# Reshaping a minibinder against prefoldin subunit 6

The target was prefoldin subunit 6 from Chlamydomonadales, or possibly one domain of it. The site combined two helices with the short strands between them, offering an exposed backbone edge and a hydrophobic patch bordered by charged side chains.

Target sequence: MSEMESLRVSLNKEAEAYRVIQSEMTKLVTTRTRLQSQVNENEMVLEELNRLDDEASVFKMIGPALIKQDLVEAKSNVNKRIEYIKGEIDRLDKQLKGLESKSKDKENEVMKAQRKLQSLVQGS

Starting binder, 91 residues: SSREKFRKLIIKKLEKALEKVEDPEAKEIIKELIEALKKNDLNAFVEAMKKAYRKGKLREIQRAANMEPFIVRDKDGNPVFMMAFSFEPFQ

Here is the predicted structure of the unmutated complex.
Amino acid sequence: MSEMESLRVSLNKEAEAYRVIQSEMTKLVTTRTRLQSQVNENEMVLEELNRLDDEASVFKMIGPALIKQDLVEAKSNVNKRIEYIKGEIDRLDKQLKGLESKSKDKENEVMKAQRKLQSLVQGS
Amino acid sequence: SSREKFRKLIIKKLEKALEKVEDPEAKEIIKELIEALKKNDLNAFVEAMKKAYRKGKLREIQRAANMEPFIVRDKDGNPVFMMAFSFEPFQ
Repeated sequence: MSEMESLRVSLNKEAEAYRVIQSEMTKLVTTRTRLQSQVNENEMVLEELNRLDDEASVFKMIGPALIKQDLVEAKSNVNKRIEYIKGEIDRLDKQLKGLESKSKDKENEVMKAQRKLQSLVQGS
Repeated sequence: SSREKFRKLIIKKLEKALEKVEDPEAKEIIKELIEALKKNDLNAFVEAMKKAYRKGKLREIQRAANMEPFIVRDKDGNPVFMMAFSFEPFQ
């Protein structure tokens, strides 16, 4: 078993690990983008609820019926929704930061293996 | 205004739903919903949503559009404004 064959196997292993990390990061970014859009929408809802006067009523459609919603509870529920989603975004951001670090480490390992292989092909 | 922003947001969600839904009856109801909003006819919108319920298409449309509509009424009971939440993971 040649030193070059061993190095090529190692290079392929590290390159695959790098691709797996990149794929995972892409999935998390897609999820984060969707969650941020939901936060933006819920913040718009809360802003409008805060502008309603006492004479306005909010109704939720449940089946064929419109059911009046208590305005204080509606505001509280939207706030809790926003807080929950922001917490999920924070968790994703921590995961992404960890994956970014791992991605850089694997990139460095790949570059090291490539330089060693190139050195062996060219000789001295 | 925020009310016009919501109307445009809901139209955009319904247009995306029209691309996702394959059922012809659900597609027709989505077109009715969009038309009602473009005319700013909230009564027609509510009636189209009730039609969606009677036809068993309401949840498919809400899921495809990722929305759950709320209606604001004045003191006379007339619908004057509509809001929407993202459907998933909304309660």

All structures and outcomes here were computed, so the verdicts reflect predictions rather than measured affinities.

At the start, the binder's first strand paired with target Ser57 and Phe59. Its second strand and first helix lay against the target helix bearing Glu41, Val45 and Glu48, while its third helix covered target Met61, Gly63 and Pro64.

Mutant 1. With binder Phe70 swapped to Gln, predicted binding held steady. On the first strand, the ring had rested against target Val58, Lys60 and Gln69. Glutamine kept the Lys60 contact and hydrogen-bonded to Gln69, perhaps offsetting the lost packing and a broken salt bridge from binder Glu68 to target Lys60. The swap was not kept.

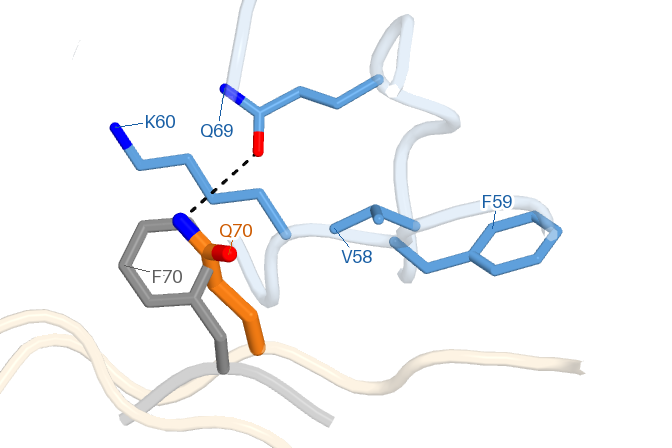
Phe70 to Gln, with the old side chain gray, the new one orange, and target Val58, Lys60 and Gln69 blue. Only one of the repeated predictions is pictured each time, with dashes for its possible hydrogen bonds; the description keeps to bonds found in a majority of the models.

Mutant 2. Swapping Val72 to Gln, Ser86 to Asp and Pro89 to Leu left the binder's predicted hold looser, with no reliable bound arrangement. Strand residue Val72 and loop residue Pro89 had only grazed the target, whereas loop residue Ser86 had hydrogen-bonded to target Glu41. Aspartate might have repelled that glutamate, though no swap was tested alone. All three were dropped.

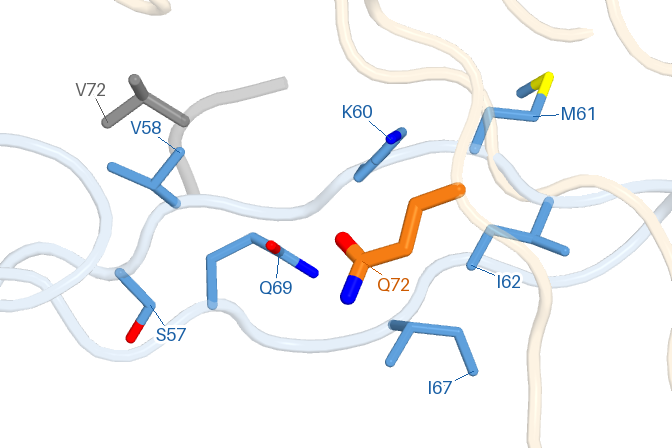
Val72 to Gln, overlaid on the earlier pose near target Ser57, Val58 and Lys60.

Mutant 3. According to the prediction, Phe70 to Glu, Met83 to Tyr and Glu88 to Trp made the binder worse at holding the target. It could not be placed with confidence. Second-strand Met83 had nestled against target Glu48 and Leu49, while the binder's loop residue Glu88 had made little contact. Crowding at 83 or a charge beside target Val58 could have been responsible. The starting design stayed.

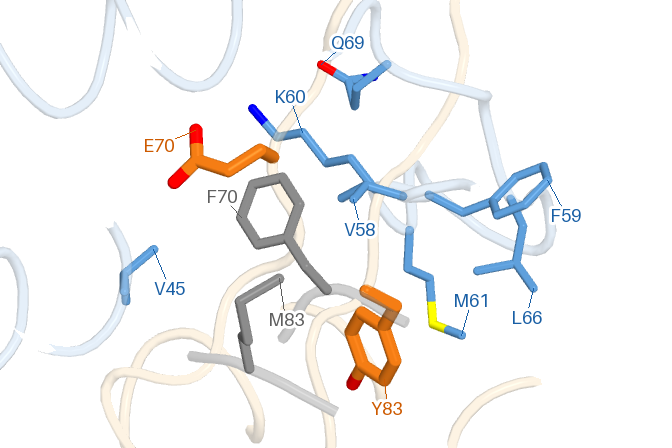
Phe70 to Glu and Met83 to Tyr, overlaid on the earlier pose near target Val45, Val58 and Lys60.

Mutant 4. Per the model, Val72 to Ile probably left recognition of the target intact. Valine had skimmed target Leu52 and Ala56 through Val58, and isoleucine found no lasting contact. The extra carbon apparently added nothing, and valine stayed.

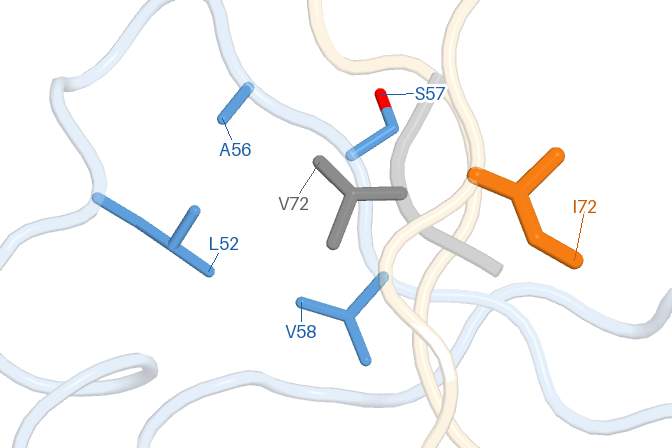
Val72 to Ile beside target Leu52, Ala56, Ser57 and Val58.

Mutant 5. Ser86 to Ala amounted to a predicted improvement. This loop position gave up its hydrogen bond to target Glu41 and made one through its backbone to target Arg81. Removing the hydroxyl may have let the loop settle against the target's other helix. This became the best design so far.

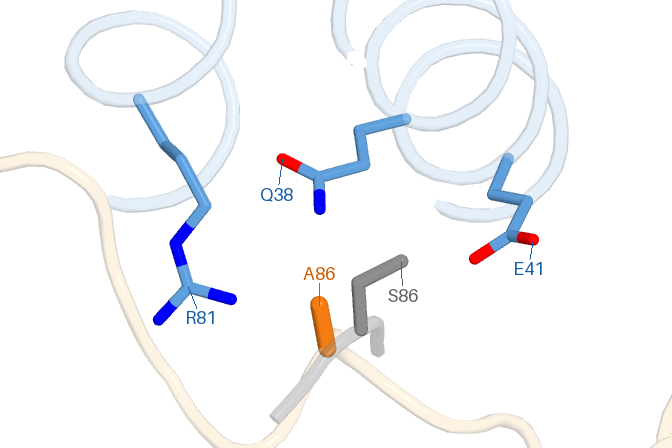
Ser86 to Ala with target Gln38, Glu41 and Arg81.

Mutant 6. On swapping Ile71 to Val, predicted binding went down. Both first-strand residues paired with the backbone of target Phe59 and touched Leu66, and binder Leu58 even gained contact with target Gly63. The contacts did not explain the decline. Isoleucine stayed.

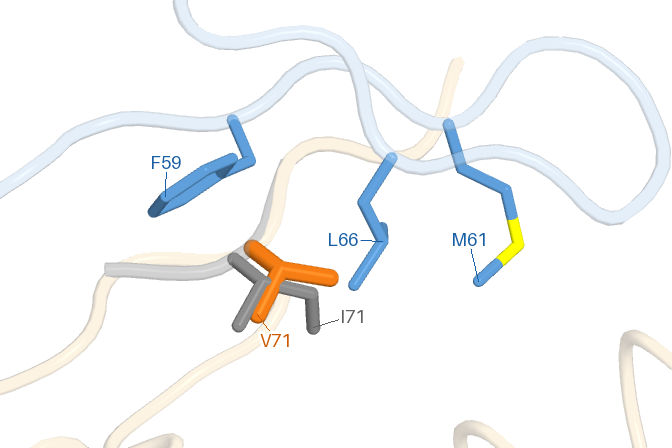
Ile71 to Val with target Phe59, Met61 and Leu66.

Mutant 7. With Ser2 to Asp, Arg3 to Leu and Tyr53 to Gln, modelled binding weakened sharply, and no convincing complex emerged. In the first helix, Ser2 had hydrogen-bonded to target Glu48 and Arg51, and Arg3 had formed a salt bridge with that glutamate. Third-helix Tyr53 had covered target Gly63 and Pro64. Removing a positive charge and adding a negative one near Glu48 plausibly hurt. The set was discarded.

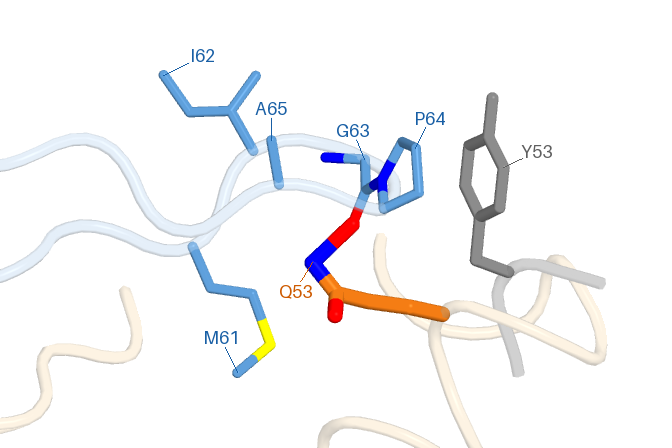
Tyr53 to Gln near target Met61, Gly63 and Pro64.

Mutant 8. Arg73 to Lys, Phe81 to Met and Ala84 to Pro left the predicted hold tighter than in the best design so far. Lys73 preserved the backbone bond to target Ser57 and the packing against Phe59. On the second strand, Met81 reached target Glu48 and Pro84 met Glu41 and Val45, where their predecessors had made little contact. Binder Phe70 also shifted from target Gln69 to Val45 and Val78, while binder Phe85 left Val45. Closer packing on the helices may explain the joint gain, and all three were carried forward.

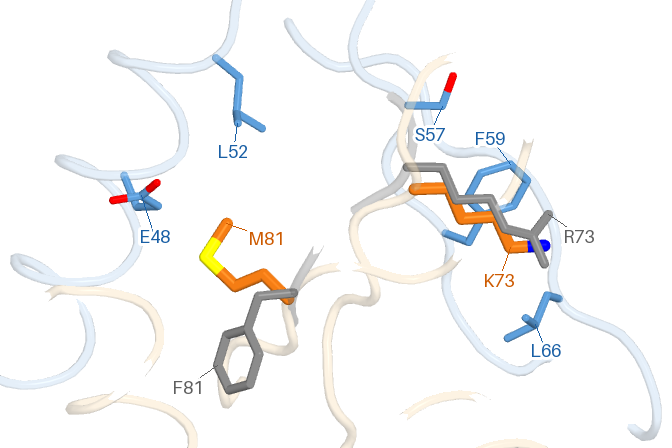
Arg73 to Lys and Phe81 to Met with target Glu48, Leu52, Ser57 and Phe59.

Mutant 9. The prediction had Tyr53 to Gly, Pro69 to Val and Phe90 to Gly making the binder better at holding the target. Position 53 largely let go of target Gly63 and Pro64, and first-strand position 69 remained peripheral. In the tail, position 90 traded packing on target Leu35, Tyr84 and Glu88, plus a backbone bond to Arg34, for a backbone bond to Gln38. Binder Leu58 now reached target Met61 and Gly63, and binder Glu68 gained a salt bridge to target Arg81, although some other packing disappeared. Shedding two rings perhaps let the binder reseat itself. All three swaps were kept.

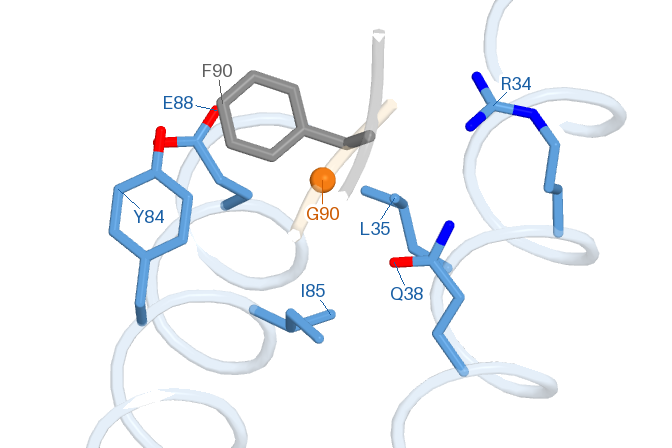
Phe90 to Gly among target Arg34, Leu35, Gln38 and Tyr84.

Mutant 10. In the model, Arg54 to His, Glu68 to Asp and Phe70 to Tyr probably impaired recognition. Third-helix position 54 remained marginal, and Tyr70 exchanged target Val45 for Lys60. First-strand Asp68 lost the salt bridges to target Lys60 and Arg81, possibly because it was one carbon too short, and the binder's tail also lost contacts. None was kept.

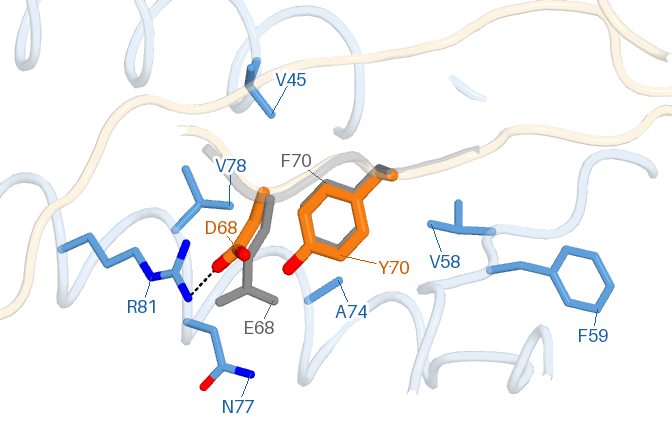
Phe70 to Tyr and Glu68 to Asp with target Val45, Val58, Val78 and Arg81.

Mutant 11. Asp74 to Arg, Met81 to Leu and Met83 to Gln added up to a large predicted setback, leaving the binder's placement uncertain. Loop residue Asp74 and, by now, Met81 had only brushed the target, but Met83 had lain against target Val45, Glu48 and Leu49. A polar amide in that largely greasy spot was a likely, though unisolated, cause. The set was dropped.

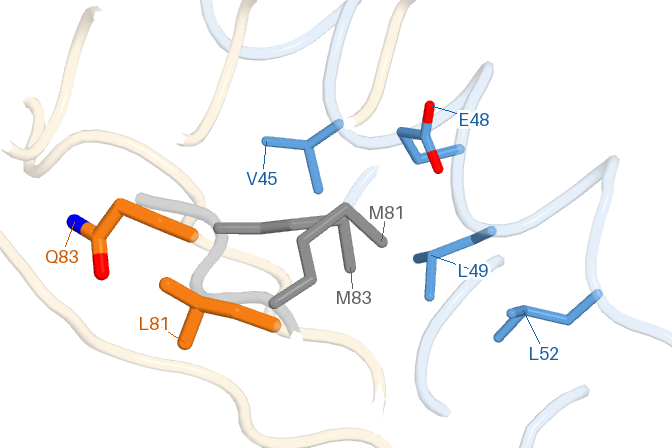
Met83 to Gln and Met81 to Leu with target Val45, Glu48, Leu49 and Leu52.

Mutant 12. After Ser2 to Arg, Val69 to Arg and Lys73 to Gln, computed binding fell steeply, with no dependable structure to inspect. Ser2 had bonded to target Glu48, Val69 had sat near target Lys60, and Lys73 had engaged target Ser57 and Phe59. An arginine beside Lys60 may have been repelled, but any of the three could have contributed. None was retained.

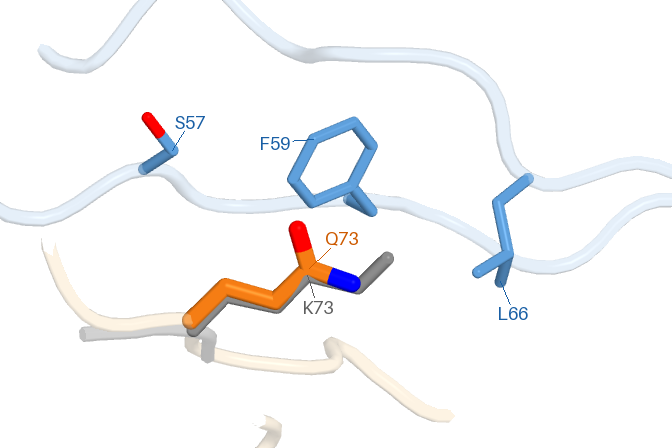
Lys73 to Gln with target Ser57, Phe59 and Leu66.

Mutant 13. With Glu68 to Phe, predicted binding weakened. The ring leaned on target Lys60 but could not replace the salt bridges to Lys60 and Arg81, and binder Pro89 slipped off target Arg81 and Ile85. This single swap supported a role for the negative charge, and glutamate stayed.

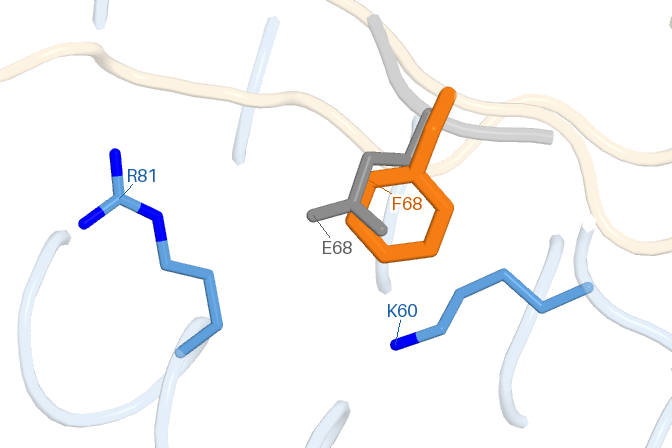
Glu68 to Phe with target Lys60 and Arg81.

Mutant 14. Ala48 to Leu left the binder's modelled hold about as it was. Neither residue at this third-helix position engaged the target consistently, and binder Leu58 lost touch with target Gly63 at no evident cost. Alanine stayed.

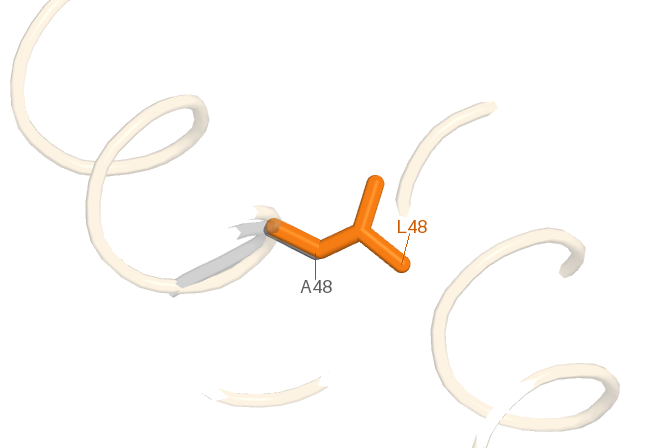
Binder Ala48 to Leu, with no target residue close enough to draw.

Mutant 15. According to the prediction, Gln91 to Ile made the binder no better or worse at holding the target. This terminal residue bonded to target Arg34 and Gln38 through its backbone in both versions, which probably made the side chain unimportant. Glutamine stayed.

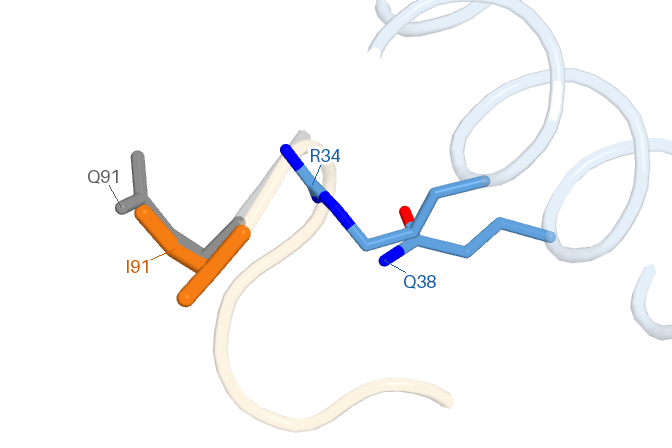
Gln91 to Ile with target Arg34 and Gln38.

Mutant 16. Per the model, Met49 to Leu probably preserved recognition. Third-helix methionine had pressed against target Met61, whereas the shorter leucine scarcely reached it, and binder Leu58 again left target Gly63. This edge of the interface seemed forgiving. The swap was not adopted.

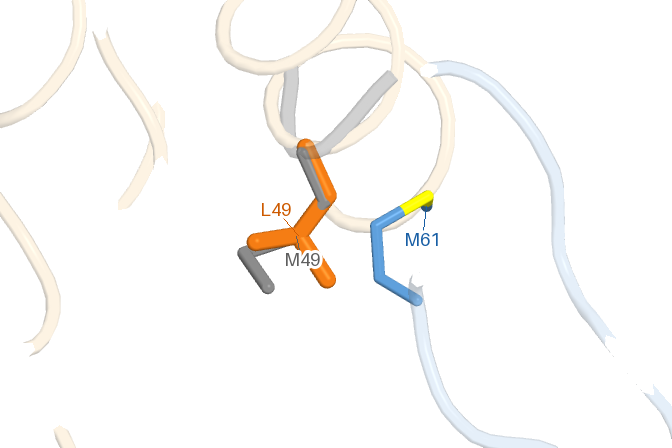
Met49 to Leu beside target Met61.

Mutant 17. Pro84 to Tyr was a large predicted setback. Proline had only grazed target Val45, while tyrosine packed against and hydrogen-bonded to target Glu41. However, binder Leu9 moved from Glu41 to target Met44, and binder Glu68 lost its bridge to target Arg81. The bulky ring, or the loss of proline's backbone restraint, may have unsettled its surroundings. Proline stayed.

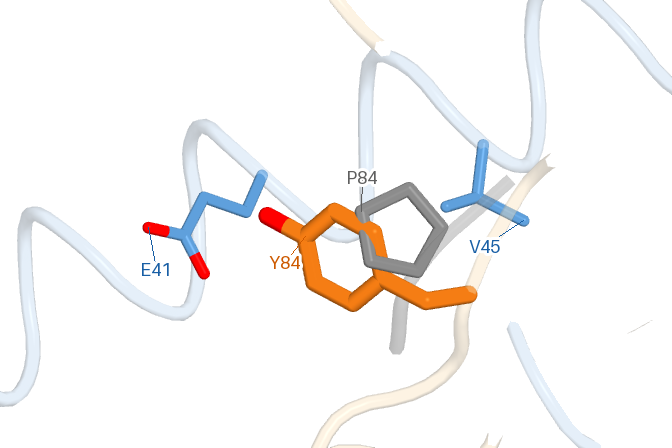
Pro84 to Tyr with target Glu41 and Val45.

Mutant 18. Following Leu9 to Phe, Arg54 to Asn and Phe85 to Trp, expected binding went down. First-helix position 9 still touched target Glu41, and position 54 remained marginal. Second-strand position 85 moved from target Lys60 and Arg81 to Asn77 and Val78. Salt bridges from binder Lys13 to target Glu41 and binder Glu68 to target Arg81 vanished, perhaps displaced by the larger side chains. The set was discarded.

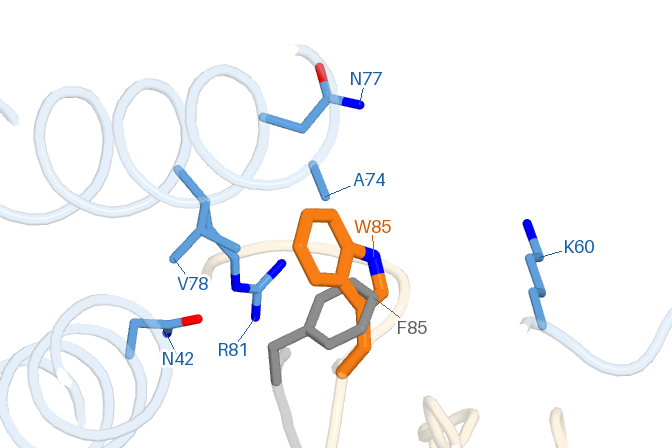
Phe85 to Trp with target Lys60, Asn77, Val78 and Arg81.

The best design overall was mutant 9, which also carried the swaps from mutants 5 and 8. It was predicted to bind far better than the start, with a confidently modelled interface.

Final sequence: SSREKFRKLIIKKLEKALEKVEDPEAKEIIKELIEALKKNDLNAFVEAMKKAGRKGKLREIQRAANMEVFIVKDKDGNPVMMMPFAFEPGQ

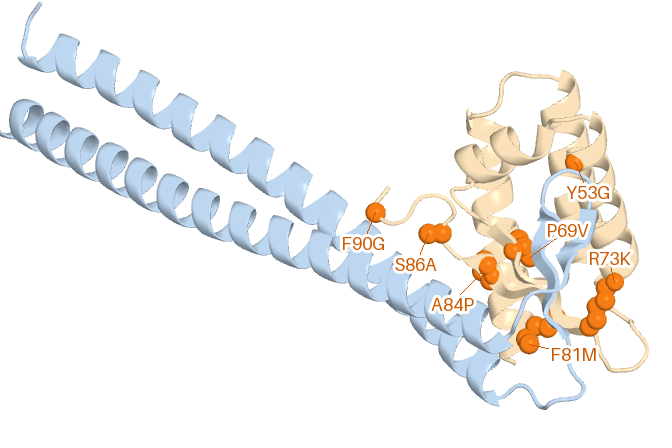
The final complex, with the target pale blue, the binder pale orange and side chains differing from the start as orange spheres.

For this target, the predictions favored a binder strand whose positions 71 and 73 paired with the backbone of target Phe59 and Ser57, with isoleucine preferred over valine at 71. Hydrophobic binder residues Phe6, Phe70 and Met83 covered the patch around target Val45, although glutamine was tolerated at 70 in the starting design. Around that patch, binder Glu68 bridged target Lys60 and Arg81, while binder Ser2 and Lys13 met target Glu48 and Glu41.

They also favored compact residues toward the binder's tail: Ala86 on its own evidence, and Pro84 and Gly90 as parts of combined swaps. The clearest things to avoid were aromatic rings at binder positions 68 and 84. Combined swaps warned, less certainly, against shortening Glu68, putting polar or bulky residues at 83, and placing like charges across the interface.